Biochemist: The target is a macro domain-containing protein, possibly just one domain of it: MIFVFGSNLAGRHGKGAALHARQTYGAKYGVGVGPTGRAYAIPTKDEQIRTLPLECIAPYVTDFLAYARDNPHLEFAVTRIGCGLAGYMDVQIAPMFKAAPENCHLPDGWRSTHR

The starting binder is a nanobody: EVQLVESGGGLVQPGGSLTLSCAASGFTGTFYVMAWYRQAPGKKRELVAYIDNDGDPDYMKSVKGRFTISRDNAKNSVYLQMNSLRAEDTAVYYCAAVTRTSRRVYWGQGTLVTVSS

Co-folded model of the target and the binder:
């Protein structure tokens, strides 16, 4: 199970889900984007820990979904990226995951309808 | 100034139906997502359903198959058709709308739905 978490672009995994990814899933300090250990980082904040706009987050989610599609033998536990410290509501992020493949286990209430 | 106004709440028997409506005023664009939340007494507000600007809906598990969300982008309005109502659906229902350009969430004042025999 790959832990999918919201990161900052500097890879400072110091709080919340990012700290958990570093402590439990081997996410590497300094790696803010993509696969790292038994985890996958989706940036939701910049290098100064400021919240990224939705238009900046969306392409990183697209890259993640492509990675998940290319690795159907892996299972991904997706957290509520962007909805904790970054401050977005679930309804602002969840639509980005509407094309998620079946190996992506989405947060409760997101209820992705992958076909 | 953007205002969201809900209507259609009321008292209904179990198994009954209601349609909730929400109209936005003071906004000239198309909202990215429109949604319905509900808050039962003593509980946290929870997402019920949302619909994006392409018309793609999603629902919480307990209402899927019973509730239908729809939107009219020309009117900046969102609707919730609630069928097969149960006592646990009793709550204040809130309309919400968001854009792509900010973290701001626009909320309505809420409309009470009571499901009781």
């Amino acid at each position: 199970m790959i832990f999918v978490f919201g990161s900052n672009l500097a890879g400072r995994h110091g709080k919340g889900a990012a700290l958990h990814a570093r402590q439990t899933y081997g996410a590497k300090y300094g790696v803010g984007v993509g696969p790292t250990g038994r985890a996958y980082a989706i940036p939701t904040k910049d290098e100064q820990i400021r919240t990224l706009p939705l238009e900046c987050i969306a392409p990183y989610v697209t890259d993640f979904l492509a990675y998940a599609r290319d690795n159907p033998h892996l299972e991904f536990a997706v957290t509520r990226i962007g909805c904790g410290l970054a401050g977005y509501m679930d309804v602002q992020i969840a639509p980005m995951f509407k094309a998620a493949p079946e190996n992506c286990h989405l947060p409760d209430g997101w209820r992705s309808t992958h076909r | 100034e953007v205002q969201l106004v809900e209507s259609g709440g009321g008292l209904v028997q179990p198994g009954g139906s209601l349609t909730l409506s929400c109209a936005a005023s003071g906004f000239t664009g198309t909202f990215y997502v429109m949604a319905w939340y509900r808050q039962a007494p003593g509980k946290k507000r929870e997402l019920v359903a949302y619909i994006d600007n392409d018309g793609d809906p999603d629902y919480m598990k307990s209402v899927k198959g019973r509730f239908t969300i729809s939107r009219d982008n020309a009117k900046n309005s969102v609707y919730l058709q609630m069928n097969s109502l149960r006592a646990e659906d009793t709550a204040v229902y809130y309309c919400a709308a968001v854009t792509r350009t900010s973290r701001r969430v626009y909320w309505g004042q809420g409309t009470l739905v009571t499901v009781s025999s």

Where do they meet?

Structural biologist: Mainly at the target's M89 and the helix bearing V91, Q92, A94 and P95. Nearby, target K98 forms salt bridges with D52, D54 and D56 in the binder's CDR2 loop. Numbering is sequential along each chain, not by an antibody scheme. All structures and outcomes here are predictions, with no affinity measurements behind them.

Biochemist: What does the binder mutation D56E do?

Structural biologist: It is computed to be unfavorable. Glutamate keeps the charge but loses the salt bridge, only grazing target K98, which suggests that side-chain length matters.

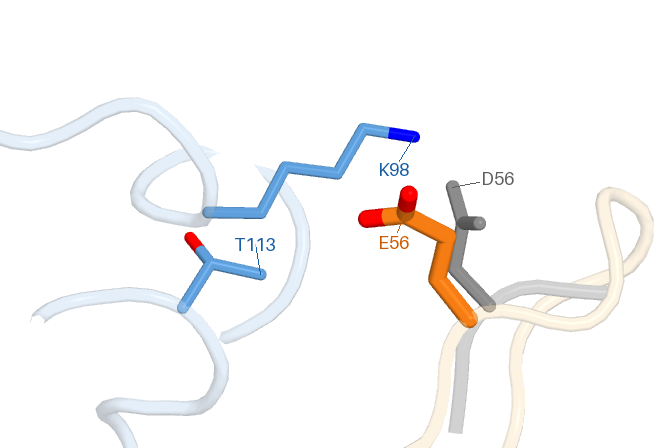
D56E near target K98 and T113, with the old side chain gray, the new one orange and target residues blue. Throughout, dashed lines are the polar contacts of just the one model drawn; the text follows the consensus of the predictions, so the two can differ.

Biochemist: And P57Q, next door?

Structural biologist: That is computed to be strongly unfavorable. Proline has no stable target contact, yet the mutant cannot be placed reliably, so contacts don't explain it.

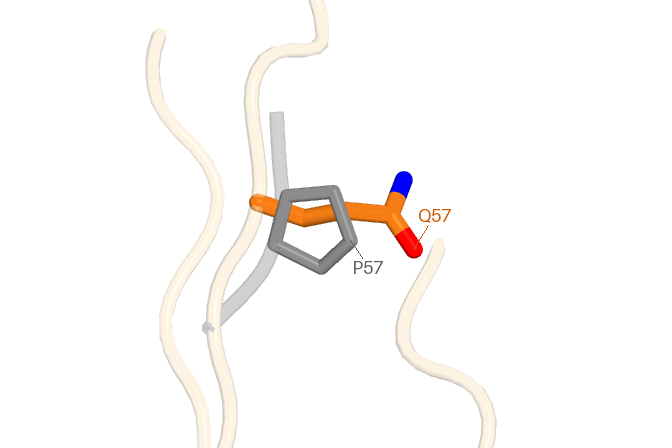
P57Q, with no target residue close enough to draw.

Biochemist: What about D54S, R100P, R104G and V105P together?

Structural biologist: The set is computed to be very unfavorable, with no dependable binding geometry. It removes the D54 bridge to target K98 and the valine against target M89. Both arginines were peripheral, but prolines and glycine could reshape CDR3. No single mutation can be blamed.

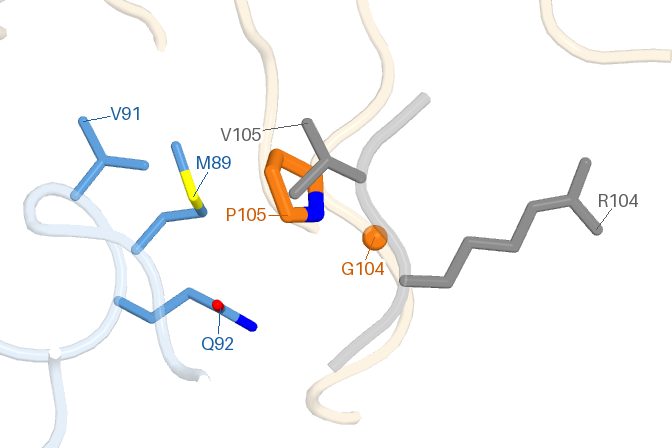
V105P and R104G near target M89, V91 and Q92.

Biochemist: And R100V alone?

Structural biologist: It is computed to be unfavorable. The arginine only brushes target L54 and E55, which hardly explains why docking becomes uncertain.

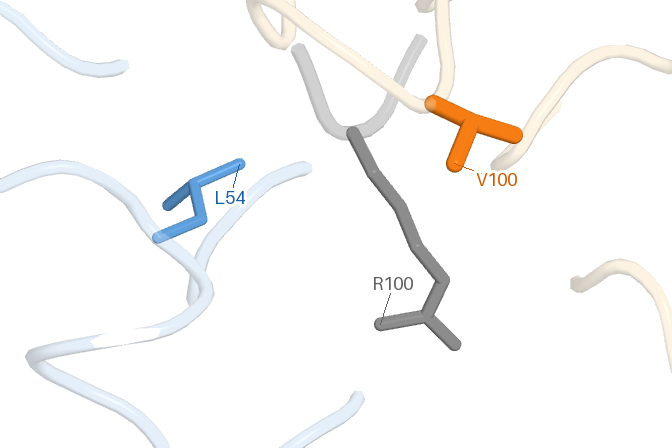
R100V overlaid on the earlier pose, near target L54.

Biochemist: How does D52L fare?

Structural biologist: This design is computed to be favorable and becomes the current lead. Leucine trades a salt bridge for packing against target P95 and K98, probably suiting the proline ring and lysine's hydrocarbon stem. Binder Y50 also gains a hydrogen bond to the backbone of target W110, while leaving target V91.

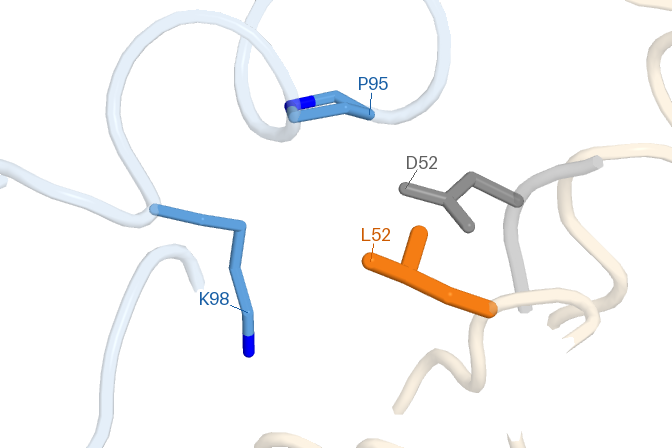
D52L beside target P95 and K98.

Biochemist: What does Y50R do on that background?

Structural biologist: It is computed to be highly unfavorable. Besides making that hydrogen bond, tyrosine lies against target A94, K98 and W110. Arginine yields no credible arrangement, perhaps because it replaces a ring with positive charge beside a lysine.

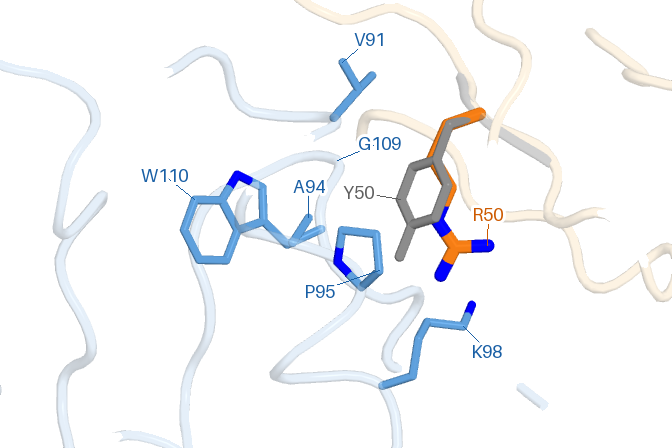
Y50R overlaid on the earlier pose, near target A94, K98 and W110.

Biochemist: And R104Q, in CDR3?

Structural biologist: That is computed to be neutral and isn't kept. Either side chain merely skims target Q92.

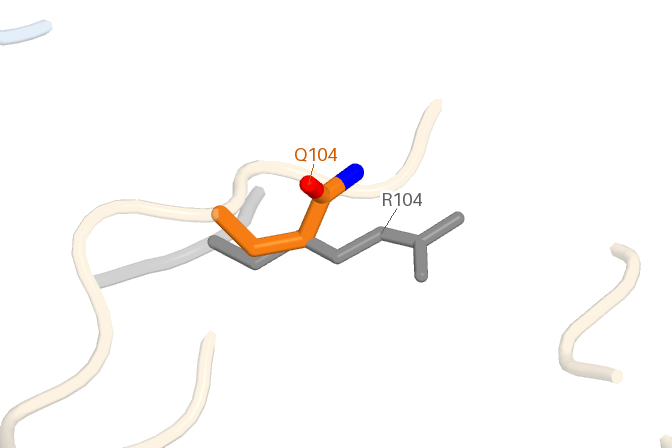
R104Q, with no target residue within drawing range.

Biochemist: Suppose V33I, Y50L, R103T and V105L are combined?

Structural biologist: The result is computed to be strongly unfavorable. In the current lead, V33 touches target V91, Y50 engages target W110, R103 pairs with target E55, and V105 contacts target M89, V91 and Q92. Changing them all leaves the complex unresolved and their effects inseparable.

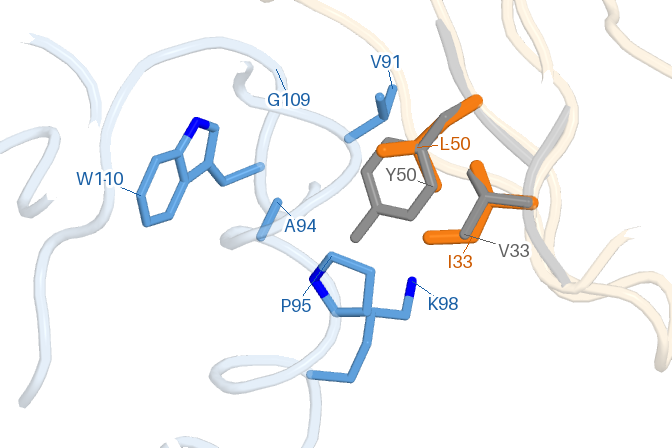
Y50L and V33I overlaid on the earlier pose, near target V91, A94 and W110.

Biochemist: What comes of D58M?

Structural biologist: It is computed to be about even, so the current lead stands. Aspartate bridges target K98 and R115 and touches W110 through S112; methionine retains only packing on S112. New hydrogen bonds, including binder D56 to target S112, may compensate.

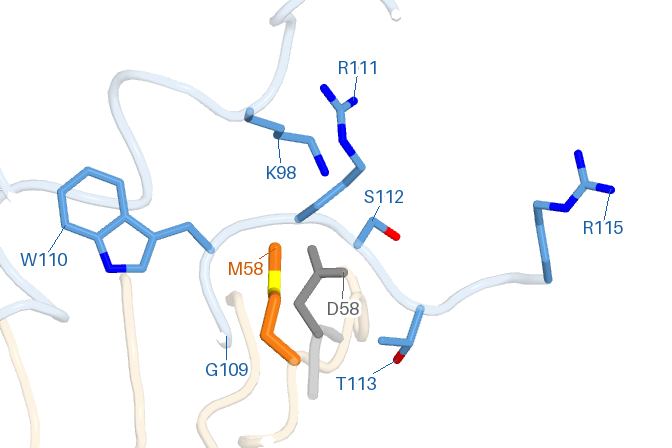
D58M near target K98, W110, S112 and R115.

Biochemist: And V105N?

Structural biologist: Asparagine is computed to be very unfavorable, with no reliable placement. A polar amide probably fits poorly where valine meets the greasy M89 and V91 of the target.

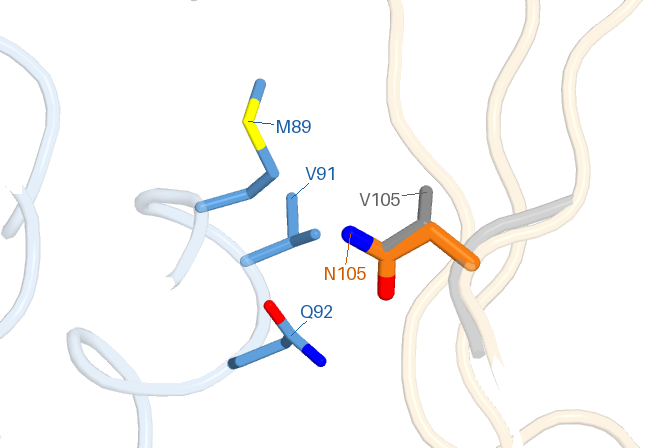
V105N overlaid on the earlier pose, near target M89, V91 and Q92.

Biochemist: What about Y59H, in CDR2?

Structural biologist: It is computed to be markedly unfavorable. Tyrosine grazes target G109, and histidine grazes both D108 and G109. Binder Y50 loses its packing against target W110, but these small shifts don't clearly explain so large an effect.

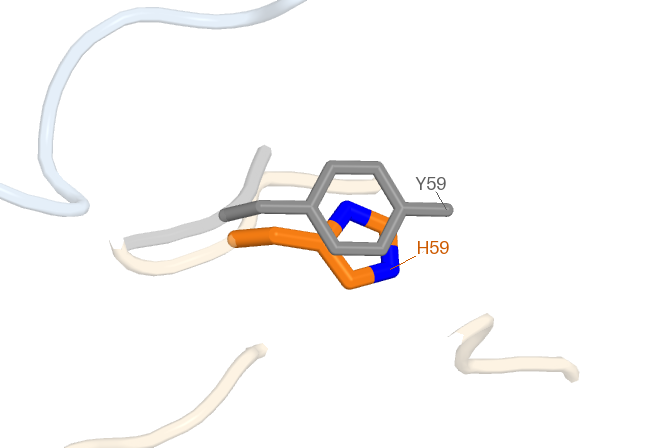
Y59H, with no target residue near enough to show.

Biochemist: How does D56F compare?

Structural biologist: This one is computed to be strongly unfavorable. In the current lead, aspartate pairs with target K98 and R115. Phenylalanine cannot form salt bridges, which may be why no convincing complex emerges.

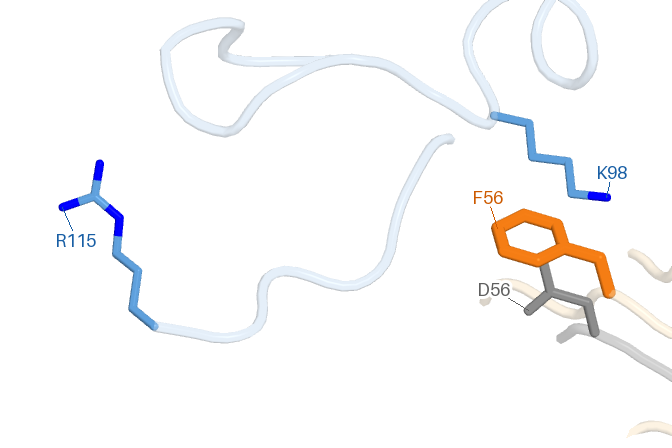
D56F near target K98 and R115.

Biochemist: And V105I?

Structural biologist: It is computed to be highly unfavorable, and the binding geometry becomes uncertain. Isoleucine preserves the hydrophobic character facing target M89, V91 and Q92, so the contacts offer no clear reason.

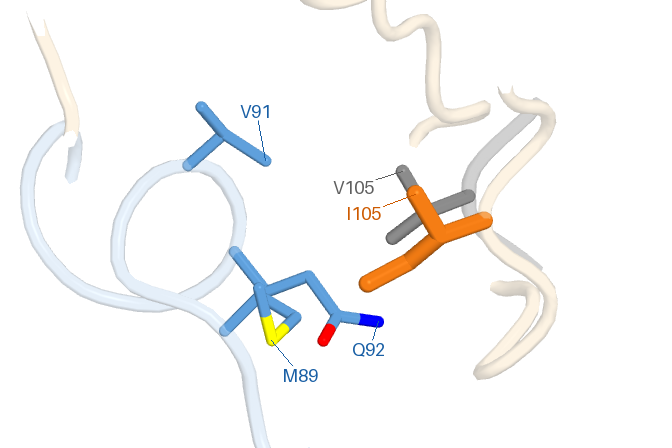
V105I beside target M89, V91 and Q92.

Biochemist: What happens with D56T?

Structural biologist: Threonine is computed to be very unfavorable, without a trustworthy docking. It is near aspartate in size, pointing to the lost charge opposite target K98 and R115.

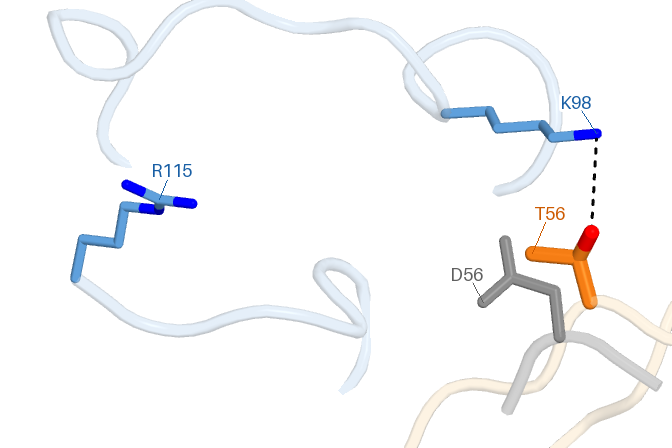
D56T near target K98 and R115.

Biochemist: And L52N?

Structural biologist: That design is computed to be sharply unfavorable and has no settled placement. Asparagine presumably supplies neither leucine's nonpolar fit against target P95 and K98 nor the original aspartate's charge.

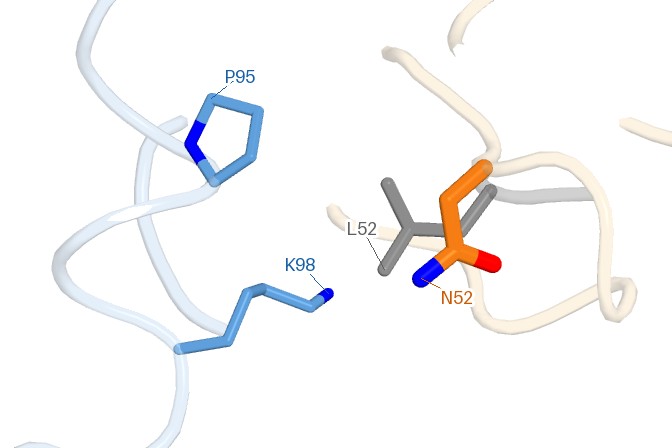
L52N beside target P95 and K98.

Biochemist: What about D56T, D58Y, R103P and V105R?

Structural biologist: Together they are computed to be strongly unfavorable, with no well-defined complex. They remove the charged partners of target K98, R115 and E55, and put a charge by target M89 and V91. D56T is damaging alone, but the others' shares are unknown.

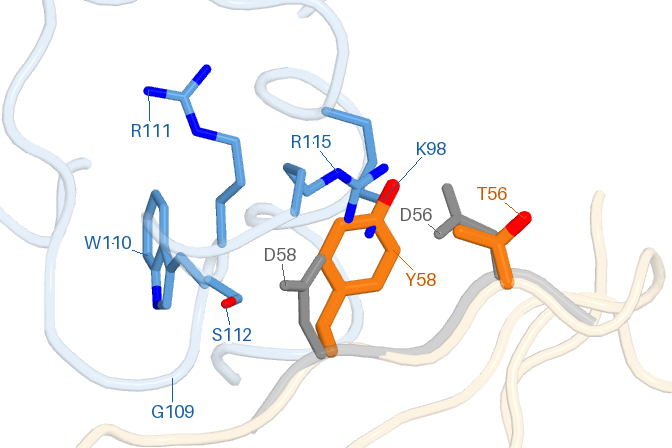
D58Y and D56T overlaid on the earlier pose, near target K98, S112 and R115.

Biochemist: And D58S?

Structural biologist: It is computed to be strongly favorable and joins D52L in the current lead. Serine gives up the bridges to target K98 and R115, keeps a hydrogen bond to the target backbone at S112, and adds one at R111. Binder D56 loses target R115 but gains S112 and H114. Since methionine is neutral here, the benefit probably comes from a small hydroxyl fitting the loop, beyond simply removing charge.

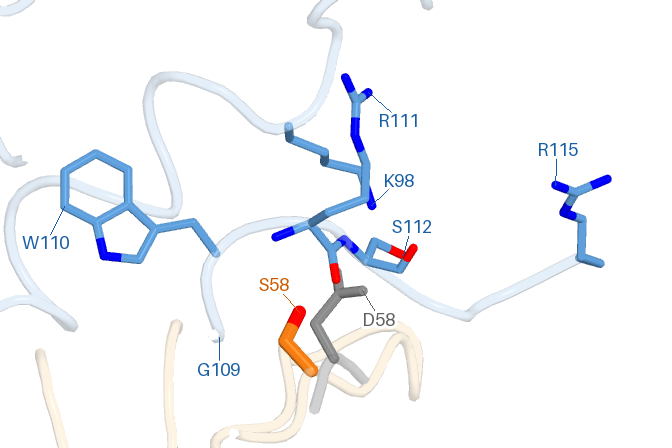
D58S near target K98, R111, S112 and R115.

Biochemist: From there, what about N53S, D54S, P57Q and V105I?

Structural biologist: The combination is computed to be favorable, and all four enter the current lead. Position 53 makes no lasting contact either way, and S54 gives up the bridge to target K98. Q57 keeps proline's backbone pairing with target T113, while its packing moves from target H114 to R115. I105 reaches target M89 as well as Q92, and binder Y37 gains hydrogen bonds to target D90 and V91. P57Q and V105I each hurt alone in earlier backgrounds, so context seems to matter, and no one mutation earns the credit.

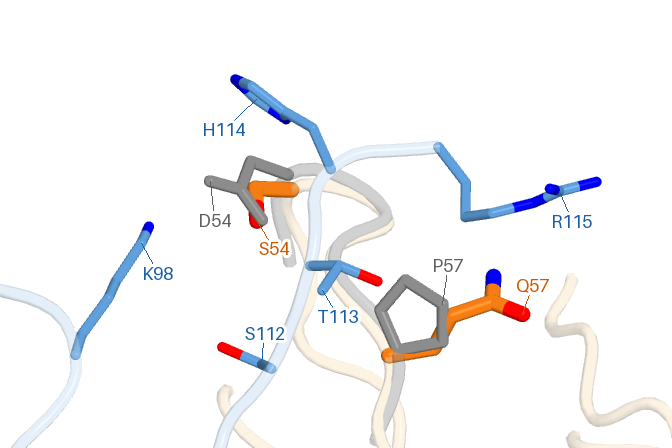
P57Q and D54S near target K98, T113, H114 and R115.

Biochemist: And V33T, L52F, D56S and Q57S?

Structural biologist: They are computed to be very unfavorable and are not kept. The replaced residues touch target V91, P95, K98 and T113 through R115, and the mutant cannot be docked with confidence. Losing the D56 charge is a plausible cause, though it isn't isolated here.

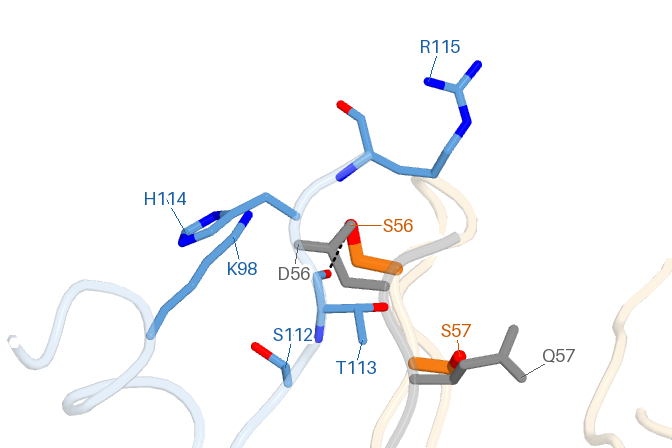
D56S and Q57S near target K98, T113, H114 and R115.

Biochemist: Which design is best overall?

Structural biologist: The one carrying D52L, N53S, D54S, P57Q, D58S and V105I, which is computed to be far more favorable than the start and has a confidently predicted interface: EVQLVESGGGLVQPGGSLTLSCAASGFTGTFYVMAWYRQAPGKKRELVAYILSSGDQSYMKSVKGRFTISRDNAKNSVYLQMNSLRAEDTAVYYCAAVTRTSRRIYWGQGTLVTVSS

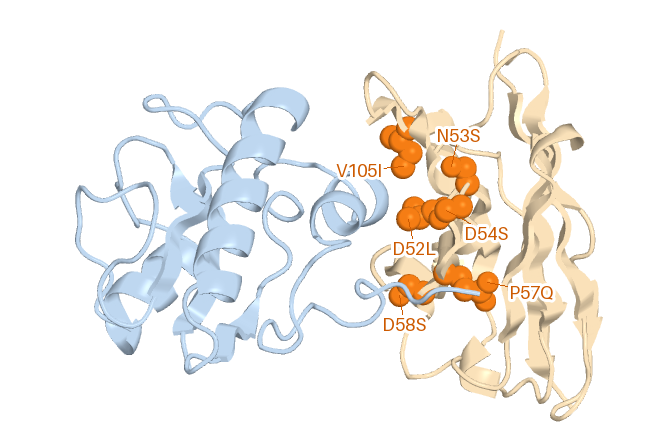
The final complex, with the target pale blue, the binder pale orange and side chains that differ from the start as orange spheres.

Biochemist: So what does this target want from a binder?

Structural biologist: The predictions favor nonpolar cover for the target's M89, V91, A94 and P95, supplied by binder residues including Y32, Y37, L47, Y50, L52, I105 and W107. Tyrosine at 50 also hydrogen-bonds to the backbone of target W110.

They favor a selective use of charge around target K98: aspartate at binder position 56, but leucine at 52 and serine at 58. That serine and the backbone of binder residue 57 hydrogen-bond to the target loop from G109 to T113.

They disfavor replacing binder D56, even with glutamate, as well as arginine at 50, asparagine at 52 or 105, histidine at 59 and valine at 100. Glutamine at 57 and isoleucine at 105 are supported only in the final combination.